Designing a minibinder against a molybdopterin synthase subunit

The target is the sulfur carrier subunit of molybdopterin synthase from Gemmatimonadota. Every structure and outcome here comes from computation, and none has been measured.

Target sequence: MSLVTVQLFASYAESLGRPTITIPLEAGGTVRDLVENIRSLPGAYVLPESPRVAINRRFASPDQLVDSRDEVALIPPVSGG

Starting binder, 83 residues: SRILEYFDGVVIVKKKGELIPVSFFVNLNDSGFYKMALTNNISGVPFLVSTDKDMSDISFKADEEDEDFILNATREVLKKILQ

The predicted pose of the binder on its target:
């Protein structure tokens, strides 16, 4: 079990109530698993069906592995700028 | 840490003679750090940057060829949000 730190911005940070969240994830966990765990949090209704997840300078696929060493962010849709 | 302020927008960054629109989302935390998500709107590539207002304590991961672009983009974002 590792703890993955996820950076949040704009409406995501507002609805989830903080700029970062720490999500437990089983060894071998994927981006899909990470997003499912985030959806269980209060305020996660703001997330779209397929949220954009950035890991280490790439938008990640749902099947990509993720662990505690990754720099992870949820990127809101580009609409106001 | 707590978010003191949120910013978002677009800046134009010059790269090798091209003008690149860069979308940004920024959080200012209570330690004085700006946590940034930058997206090159031409290539679609995202970057995560952490910096103080003077870029004296700046961190990001990038290939060598992108370092100047990210530094310039960060500078343009700070100029826009600190005005």
């Amino acid at each position: 079990m590792s703890l993955v730190t996820v950076q949040l911005f704009a409406s995501y940070a507002e609805s989830l109530g903080r700029p970062t969240i720490t999500i437990p994830l089983e060894a071998g966990g994927t981006v899909r698993d990470l997003v499912e765990n985030i959806r269980s949090l209060p305020g996660a209704y703001v997330l779209p069906e397929s949220p954009r997840v950035a890991i280490n300078r790439r938008f990640a696929s749902p099947d990509q592995l993720v662990d505690s060493r990754d720099e992870v962010a949820l990127i809101p849709p580009v609409s106001g700028g | 840490s707590r978010i003191l302020e949120y910013f978002d927008g677009v800046v134009i960054v010059k790269k090798k003679g091209e003008l690149i629109p860069v979308s940004f989302f920024v959080n200012l935390n209570d330690s004085g750090f700006y946590k940034m998500a930058l997206t090159n709107n031409i290539s679609g590539v995202p970057f995560l940057v952490s910096t103080d207002k003077d870029m004296s304590d700046i961190s990001f991961k990038a290939d060598e060829e992108d370092e100047d672009f990210i530094l310039n983009a960060t500078r343009e974002v700070l100029k826009k949000i600190l005005q």

The target's site combines nonpolar side chains, including F9, A54, F59, A73 and I75, with charged ones such as E14, R57 and E71. The binder meets it mainly with its second and fourth strands. Each trial makes one edit to the best design so far, called the incumbent, and is judged against it.

Q: What happens with A62I, in a binder loop?

A: The predicted effect is negative. Alanine only grazes the target's R57, and the isoleucine variant cannot be placed reliably on the target. The loop may have little room for a branched side chain.

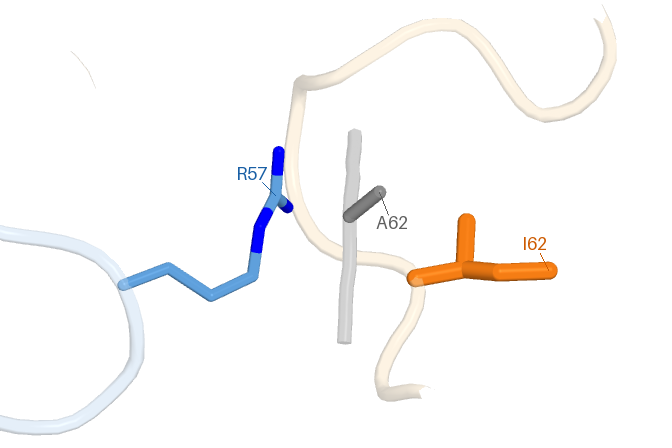
A62I beside target R57, with the old side chain in gray, the new one in orange and the target in blue. Dashes in these pictures mark polar contacts in a single prediction; a bond that most other predictions lack is treated as absent in the text.

Q: How does V45T fare, on the binder's fourth strand?

A: Its predicted effect is positive, and T45 is carried forward. Threonine keeps valine's shape but swaps a methyl for a hydroxyl. Both merely brush target R57, so the contacts do not explain the gain, though a polar group may suit the charged surroundings.

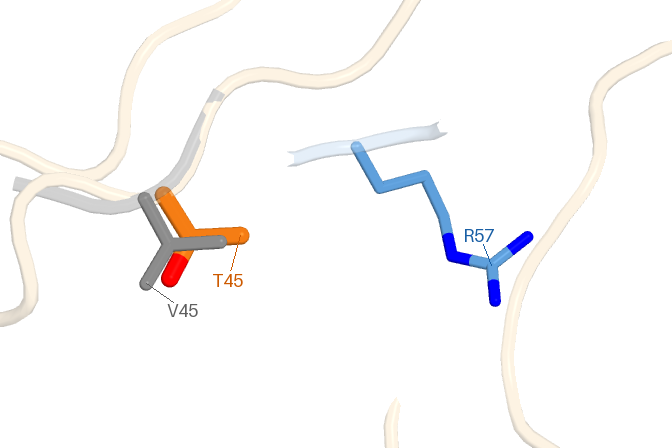
V45T beside target R57.

Q: Back in the loop, what does A62V do?

A: The effect is predicted to be negative. Valine skims target R57 just as alanine does, leaving no contact to blame. Taken with isoleucine, it suggests that this position prefers a small, unbranched residue.

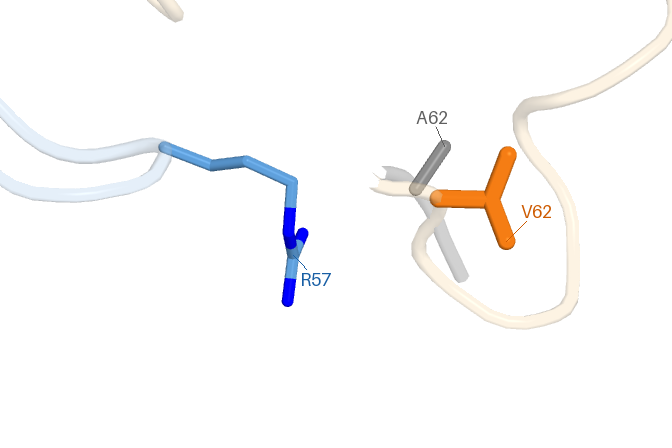
A62V next to target R57.

Q: What follows from L48T, on the fourth strand?

A: A large negative effect is predicted. Leucine rests against target F9, E71 and A73, whereas threonine yields no dependable model of the complex. Shorter and more polar, it probably cannot cover that patch.

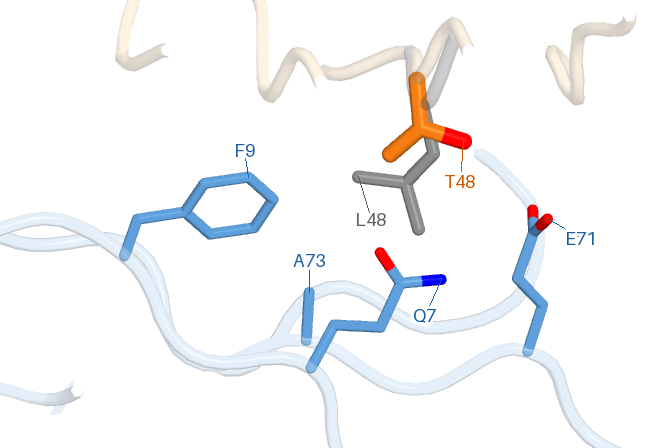
L48T overlaid on the earlier design's pose, with target Q7, F9, E71 and A73.

Q: And N27S, on the binder's second strand?

A: The predicted effect is strongly negative. Asparagine hydrogen-bonds to the backbone of target L8 and lies against F9. With serine, the binder's placement becomes uncertain. Serine can form hydrogen bonds too, but may be too short to reach this backbone.

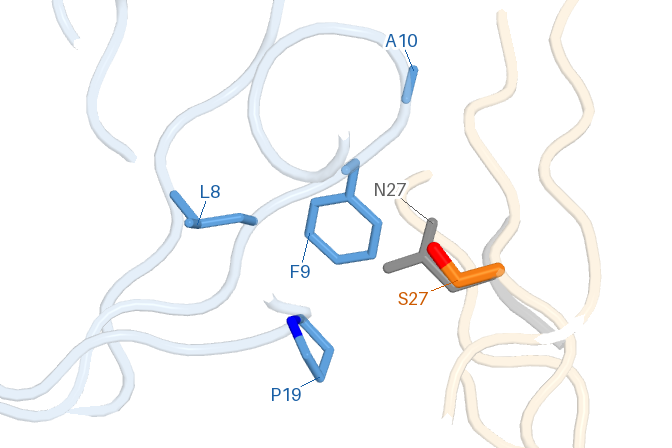
N27S with target L8, F9, A10 and P19.

Q: Further along that strand, what comes of N29L?

A: Here the predicted effect is positive, so L29 joins T45 in the incumbent. Asparagine has no consistent partner on the target, while leucine reaches target P19. Proline's ring offers a nonpolar surface, which plausibly suits a hydrocarbon better than an amide.

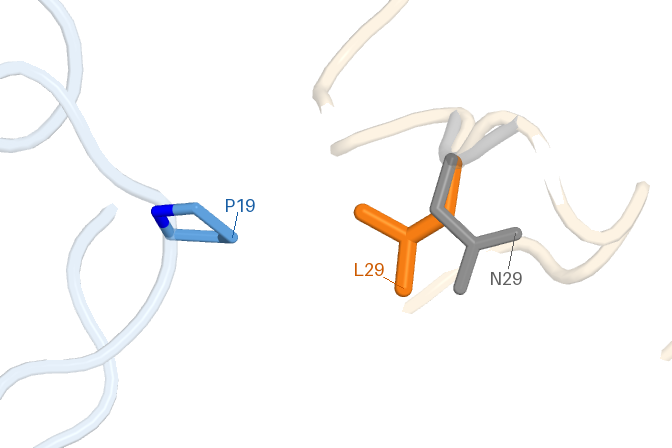
N29L beside target P19.

Q: What does D63E do, lengthening an acidic side chain in a binder loop?

A: It has a negative predicted effect. Both acids form a salt bridge with target R57, so the contacts alone give no reason. Glutamate's extra methylene may make the same pairing more costly to hold in place.

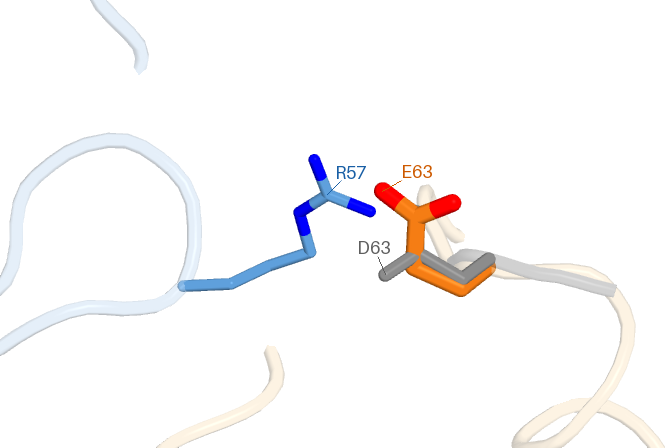
D63E with target R57.

Q: How does an aromatic ring fare on the fourth strand, with L48Y?

A: Strongly negative is the prediction. Leucine's fit against target F9, E71 and A73 gives way to a complex that cannot be modelled with confidence. Tyrosine is larger than leucine and threonine smaller, so this spot appears to be selective for shape, and perhaps intolerant of a hydroxyl.

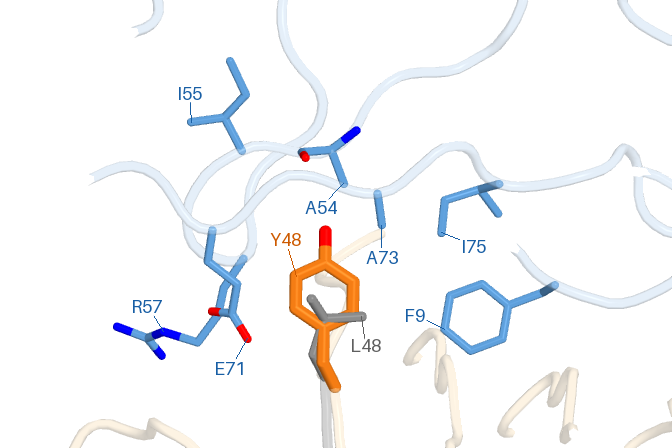
L48Y among target residues including F9, E71, A73 and I75.

Q: On the same strand, what about P46F?

A: The predicted effect is about neutral, and the incumbent stays. Proline lies against target A54, R57, R58 and F59. Phenylalanine gives up R58, adds A73 and I75, and makes a backbone-to-backbone hydrogen bond with R57. Binder F25 also reaches target V78. The cost of fitting a bulky ring may cancel these gains.

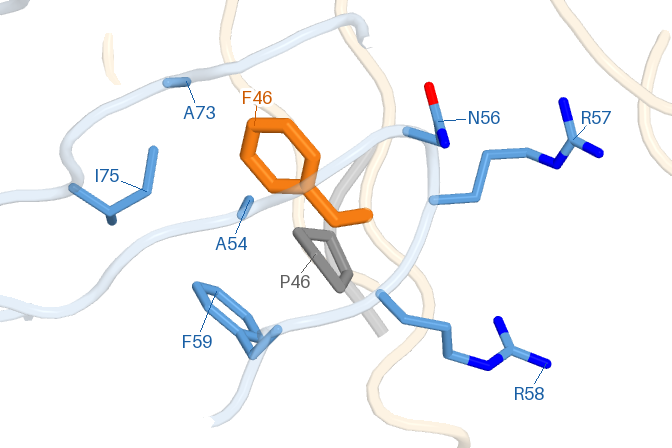
P46F with target residues including A54, R57, F59, A73 and I75.

Q: What if the edit there is P46V?

A: The predicted effect is large and positive, and V46 enters the incumbent. Valine sits against target A54 and F59 and also bonds backbone to backbone with R57. Elsewhere, binder Y6 meets target S11, binder D8 hydrogen-bonds to target S79, and binder F25 reaches target P77. Unlike proline, valine has a backbone NH and favors strands. Since phenylalanine makes the R57 bond too, valine's advantage probably lies in making it with a compact side chain.

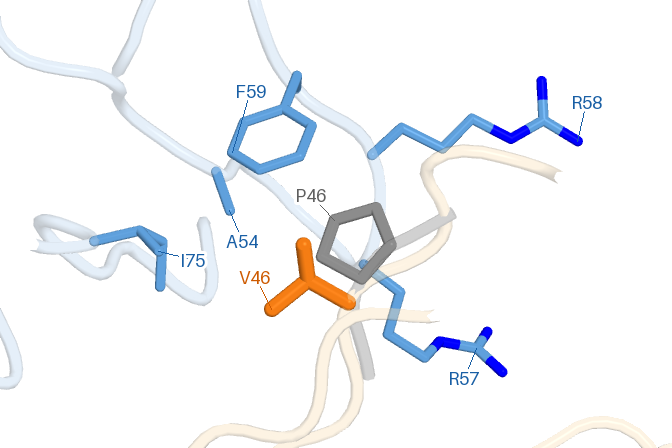
P46V with target A54, R57, R58, F59 and I75.

Q: Turning to the binder's first helix, what does I70V do?

A: The prediction is essentially neutral, and I70 is kept. Neither residue makes lasting contact with the target, which may be why trimming a carbon matters little. Binder F25 does slip off target V78.

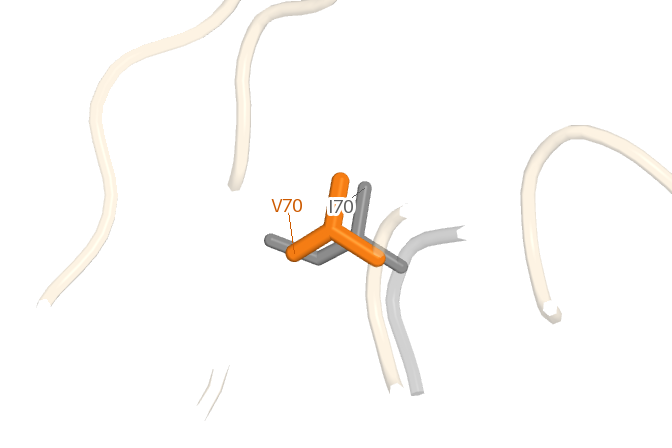
I70V, with no target residue near enough to draw.

Q: How does N27F turn out, on the second strand?

A: A strongly negative effect is predicted. In this incumbent, asparagine hydrogen-bonds to the backbone at both target L8 and A10. Phenylalanine touches F9 and P19, but its ring cannot supply those bonds, a likely reason for the drop. Binder L48 gains target Q7, while binder I3, Y6 and F25 lose target A13, S11 and P77, respectively.

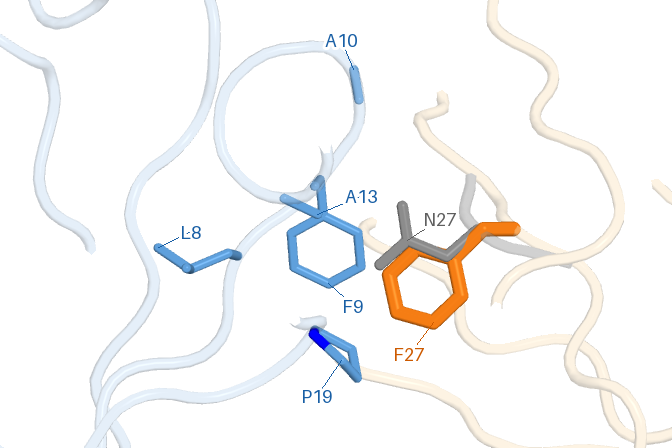
N27F with target L8, F9, A10, A13 and P19.

Q: On the binder's first strand, what comes of D8E?

A: Its predicted effect is roughly neutral, so D8 remains. Aspartate touches and hydrogen-bonds to target S79, whereas glutamate only brushes A10 and P77, and binder F25 loses target V78. The S79 bond seems to add little, perhaps because water can satisfy the same groups.

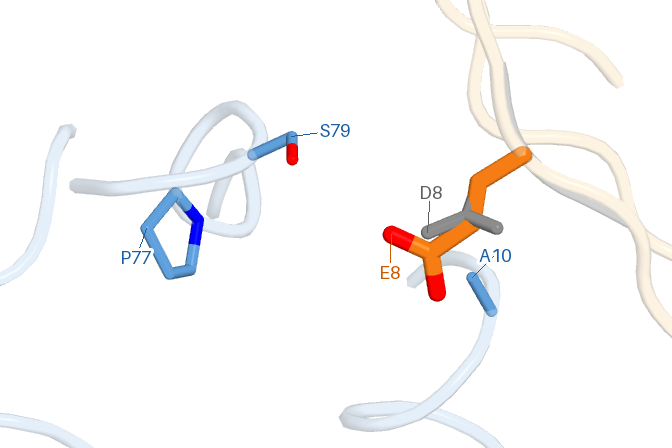
D8E with target A10, P77 and S79.

Q: What happens when V46L adds a carbon on the fourth strand?

A: The predicted effect is negative, and large. Leucine keeps the contacts with target A54 and F59 and the backbone bond to R57, and adds I75. However, binder Y6 loses target S11, and binder F25 loses target P77 and V78. The longer side chain may shift how the whole binder sits.

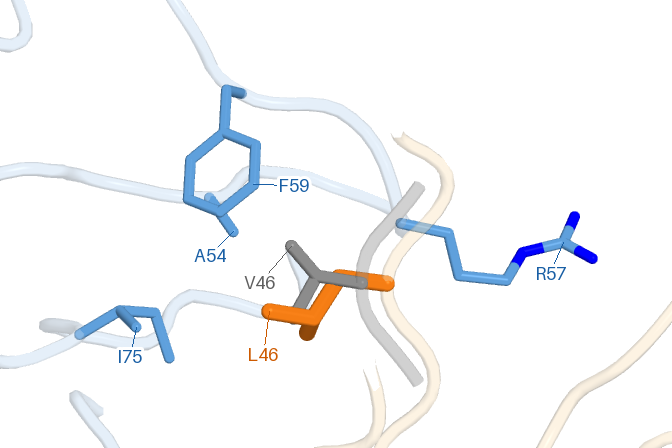
V46L with target A54, R57, F59 and I75.

Q: And when F25A removes a ring from the second strand?

A: The effect is predicted to be about neutral, and F25 stays. Phenylalanine spans target F9, I75, P76, P77 and V78, of which alanine retains only P76. New contacts may compensate, since binder I3, K35 and L48 now meet target R18, P19 and Q7, respectively. A residue with a broad footprint need not be indispensable.

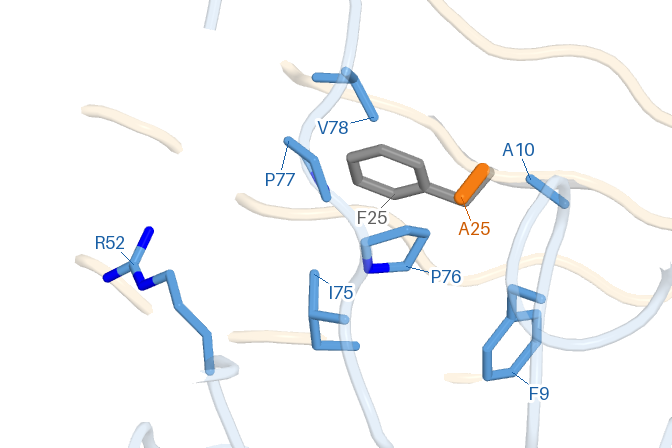
F25A with target residues including F9, I75, P76, P77 and V78.

Q: What does M36E do, on the binder's third strand?

A: It has a strongly negative predicted effect. Methionine only grazes target F9, yet the glutamate variant has no trustworthy bound arrangement. So light a contact explains little. A charge may be unwelcome near F9, or it may disturb the binder's own packing.

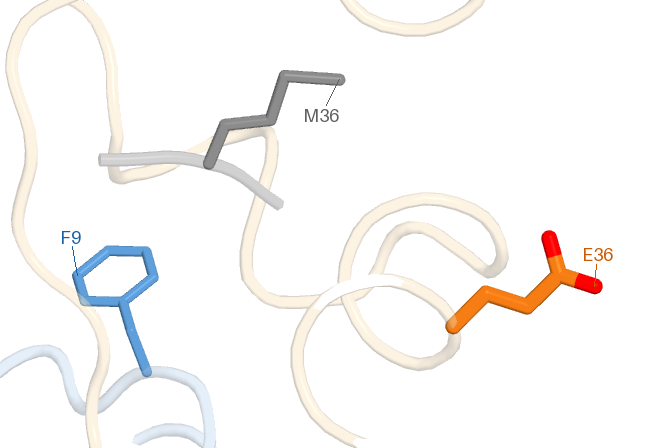
M36E overlaid on the earlier design's pose, beside target F9.

Q: Returning to the second strand, how does N27K fare?

A: The predicted effect comes out negative. Lysine keeps target F9 and the L8 backbone bond, and adds hydrogen bonds to Q7 and the backbone of P19, which it also leans on. It loses the A10 bond. Nearby contacts rearrange, with binder Y6 losing target S11 and moving its hydrogen bond to the backbone of target E14. Where the bonds form appears to matter more than adding new ones.

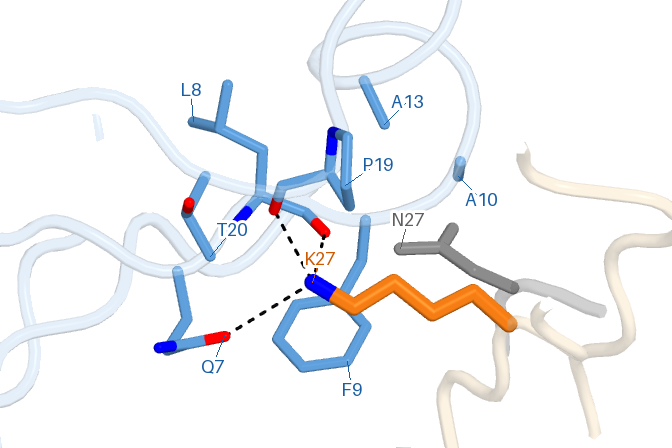
N27K with target residues including Q7, L8, F9, A10 and P19.

Q: What about lysine on the fourth strand, with L48K?

A: For this edit, the predicted effect is strongly negative. Where leucine nestles against target F9, E71 and A73, lysine leaves the binder without a credible placement. Although E71 offers an opposite charge, the patch seems to need leucine's nonpolar shape.

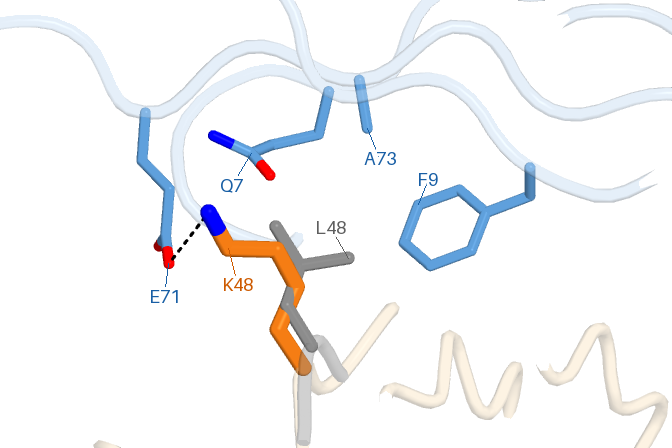
L48K with target Q7, F9, E71 and A73.

Q: What results from N27D, exchanging an amide for an acid on the second strand?

A: A near-neutral effect is predicted, and N27 is retained. Aspartate keeps target F9 and the A10 backbone bond. Its charged side chain cannot donate a hydrogen bond, but binder K35 takes over the bond to target L8 and touches P19. Binder L48 gains target Q7, while binder Y6 and F25 lose target S11 and P77. Matching asparagine's size, with help from K35, probably explains the tolerance.

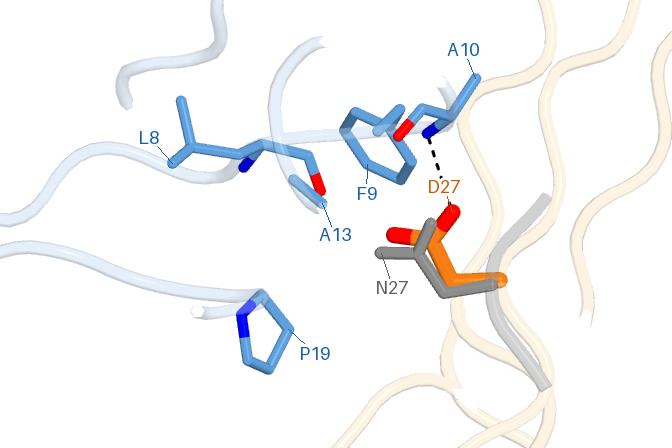
N27D with target L8, F9, A10, A13 and P19.

The best design overall carries V45T, N29L and P46V. It is predicted to be far better than the start, and its interface is modelled with confidence.

Final binder: SRILEYFDGVVIVKKKGELIPVSFFVNLLDSGFYKMALTNNISGTVFLVSTDKDMSDISFKADEEDEDFILNATREVLKKILQ

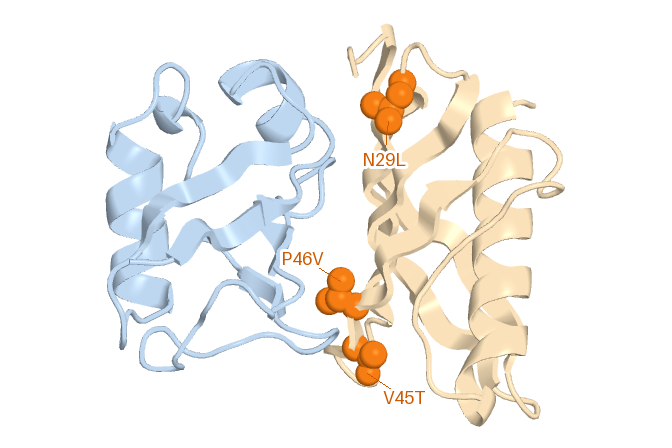
The final complex, with the target in pale blue, the binder in pale orange and side chains that differ from the start as orange spheres.

Against this target, the predictions favor an interface carried by binder positions 27, 46 and 48. At 46 they favor compact valine, which fits against target A54 and F59 while its backbone pairs with R57. At 48 they favor leucine against target F9, E71 and A73. At 27 they favor asparagine, or similarly sized aspartate, hydrogen-bonded to the target backbone around F9.

In supporting roles, the predictions prefer leucine at binder position 29 against target P19, and threonine at 45, alanine at 62 and aspartate at 63 around target R57. Binder positions 8, 25 and 70 tolerate the edits tried. The choices they disfavor are proline or the larger leucine and phenylalanine at 46, polar or oversized side chains at 48, departures from asparagine's size at 27, branching at 62, and glutamate at 36 or 63.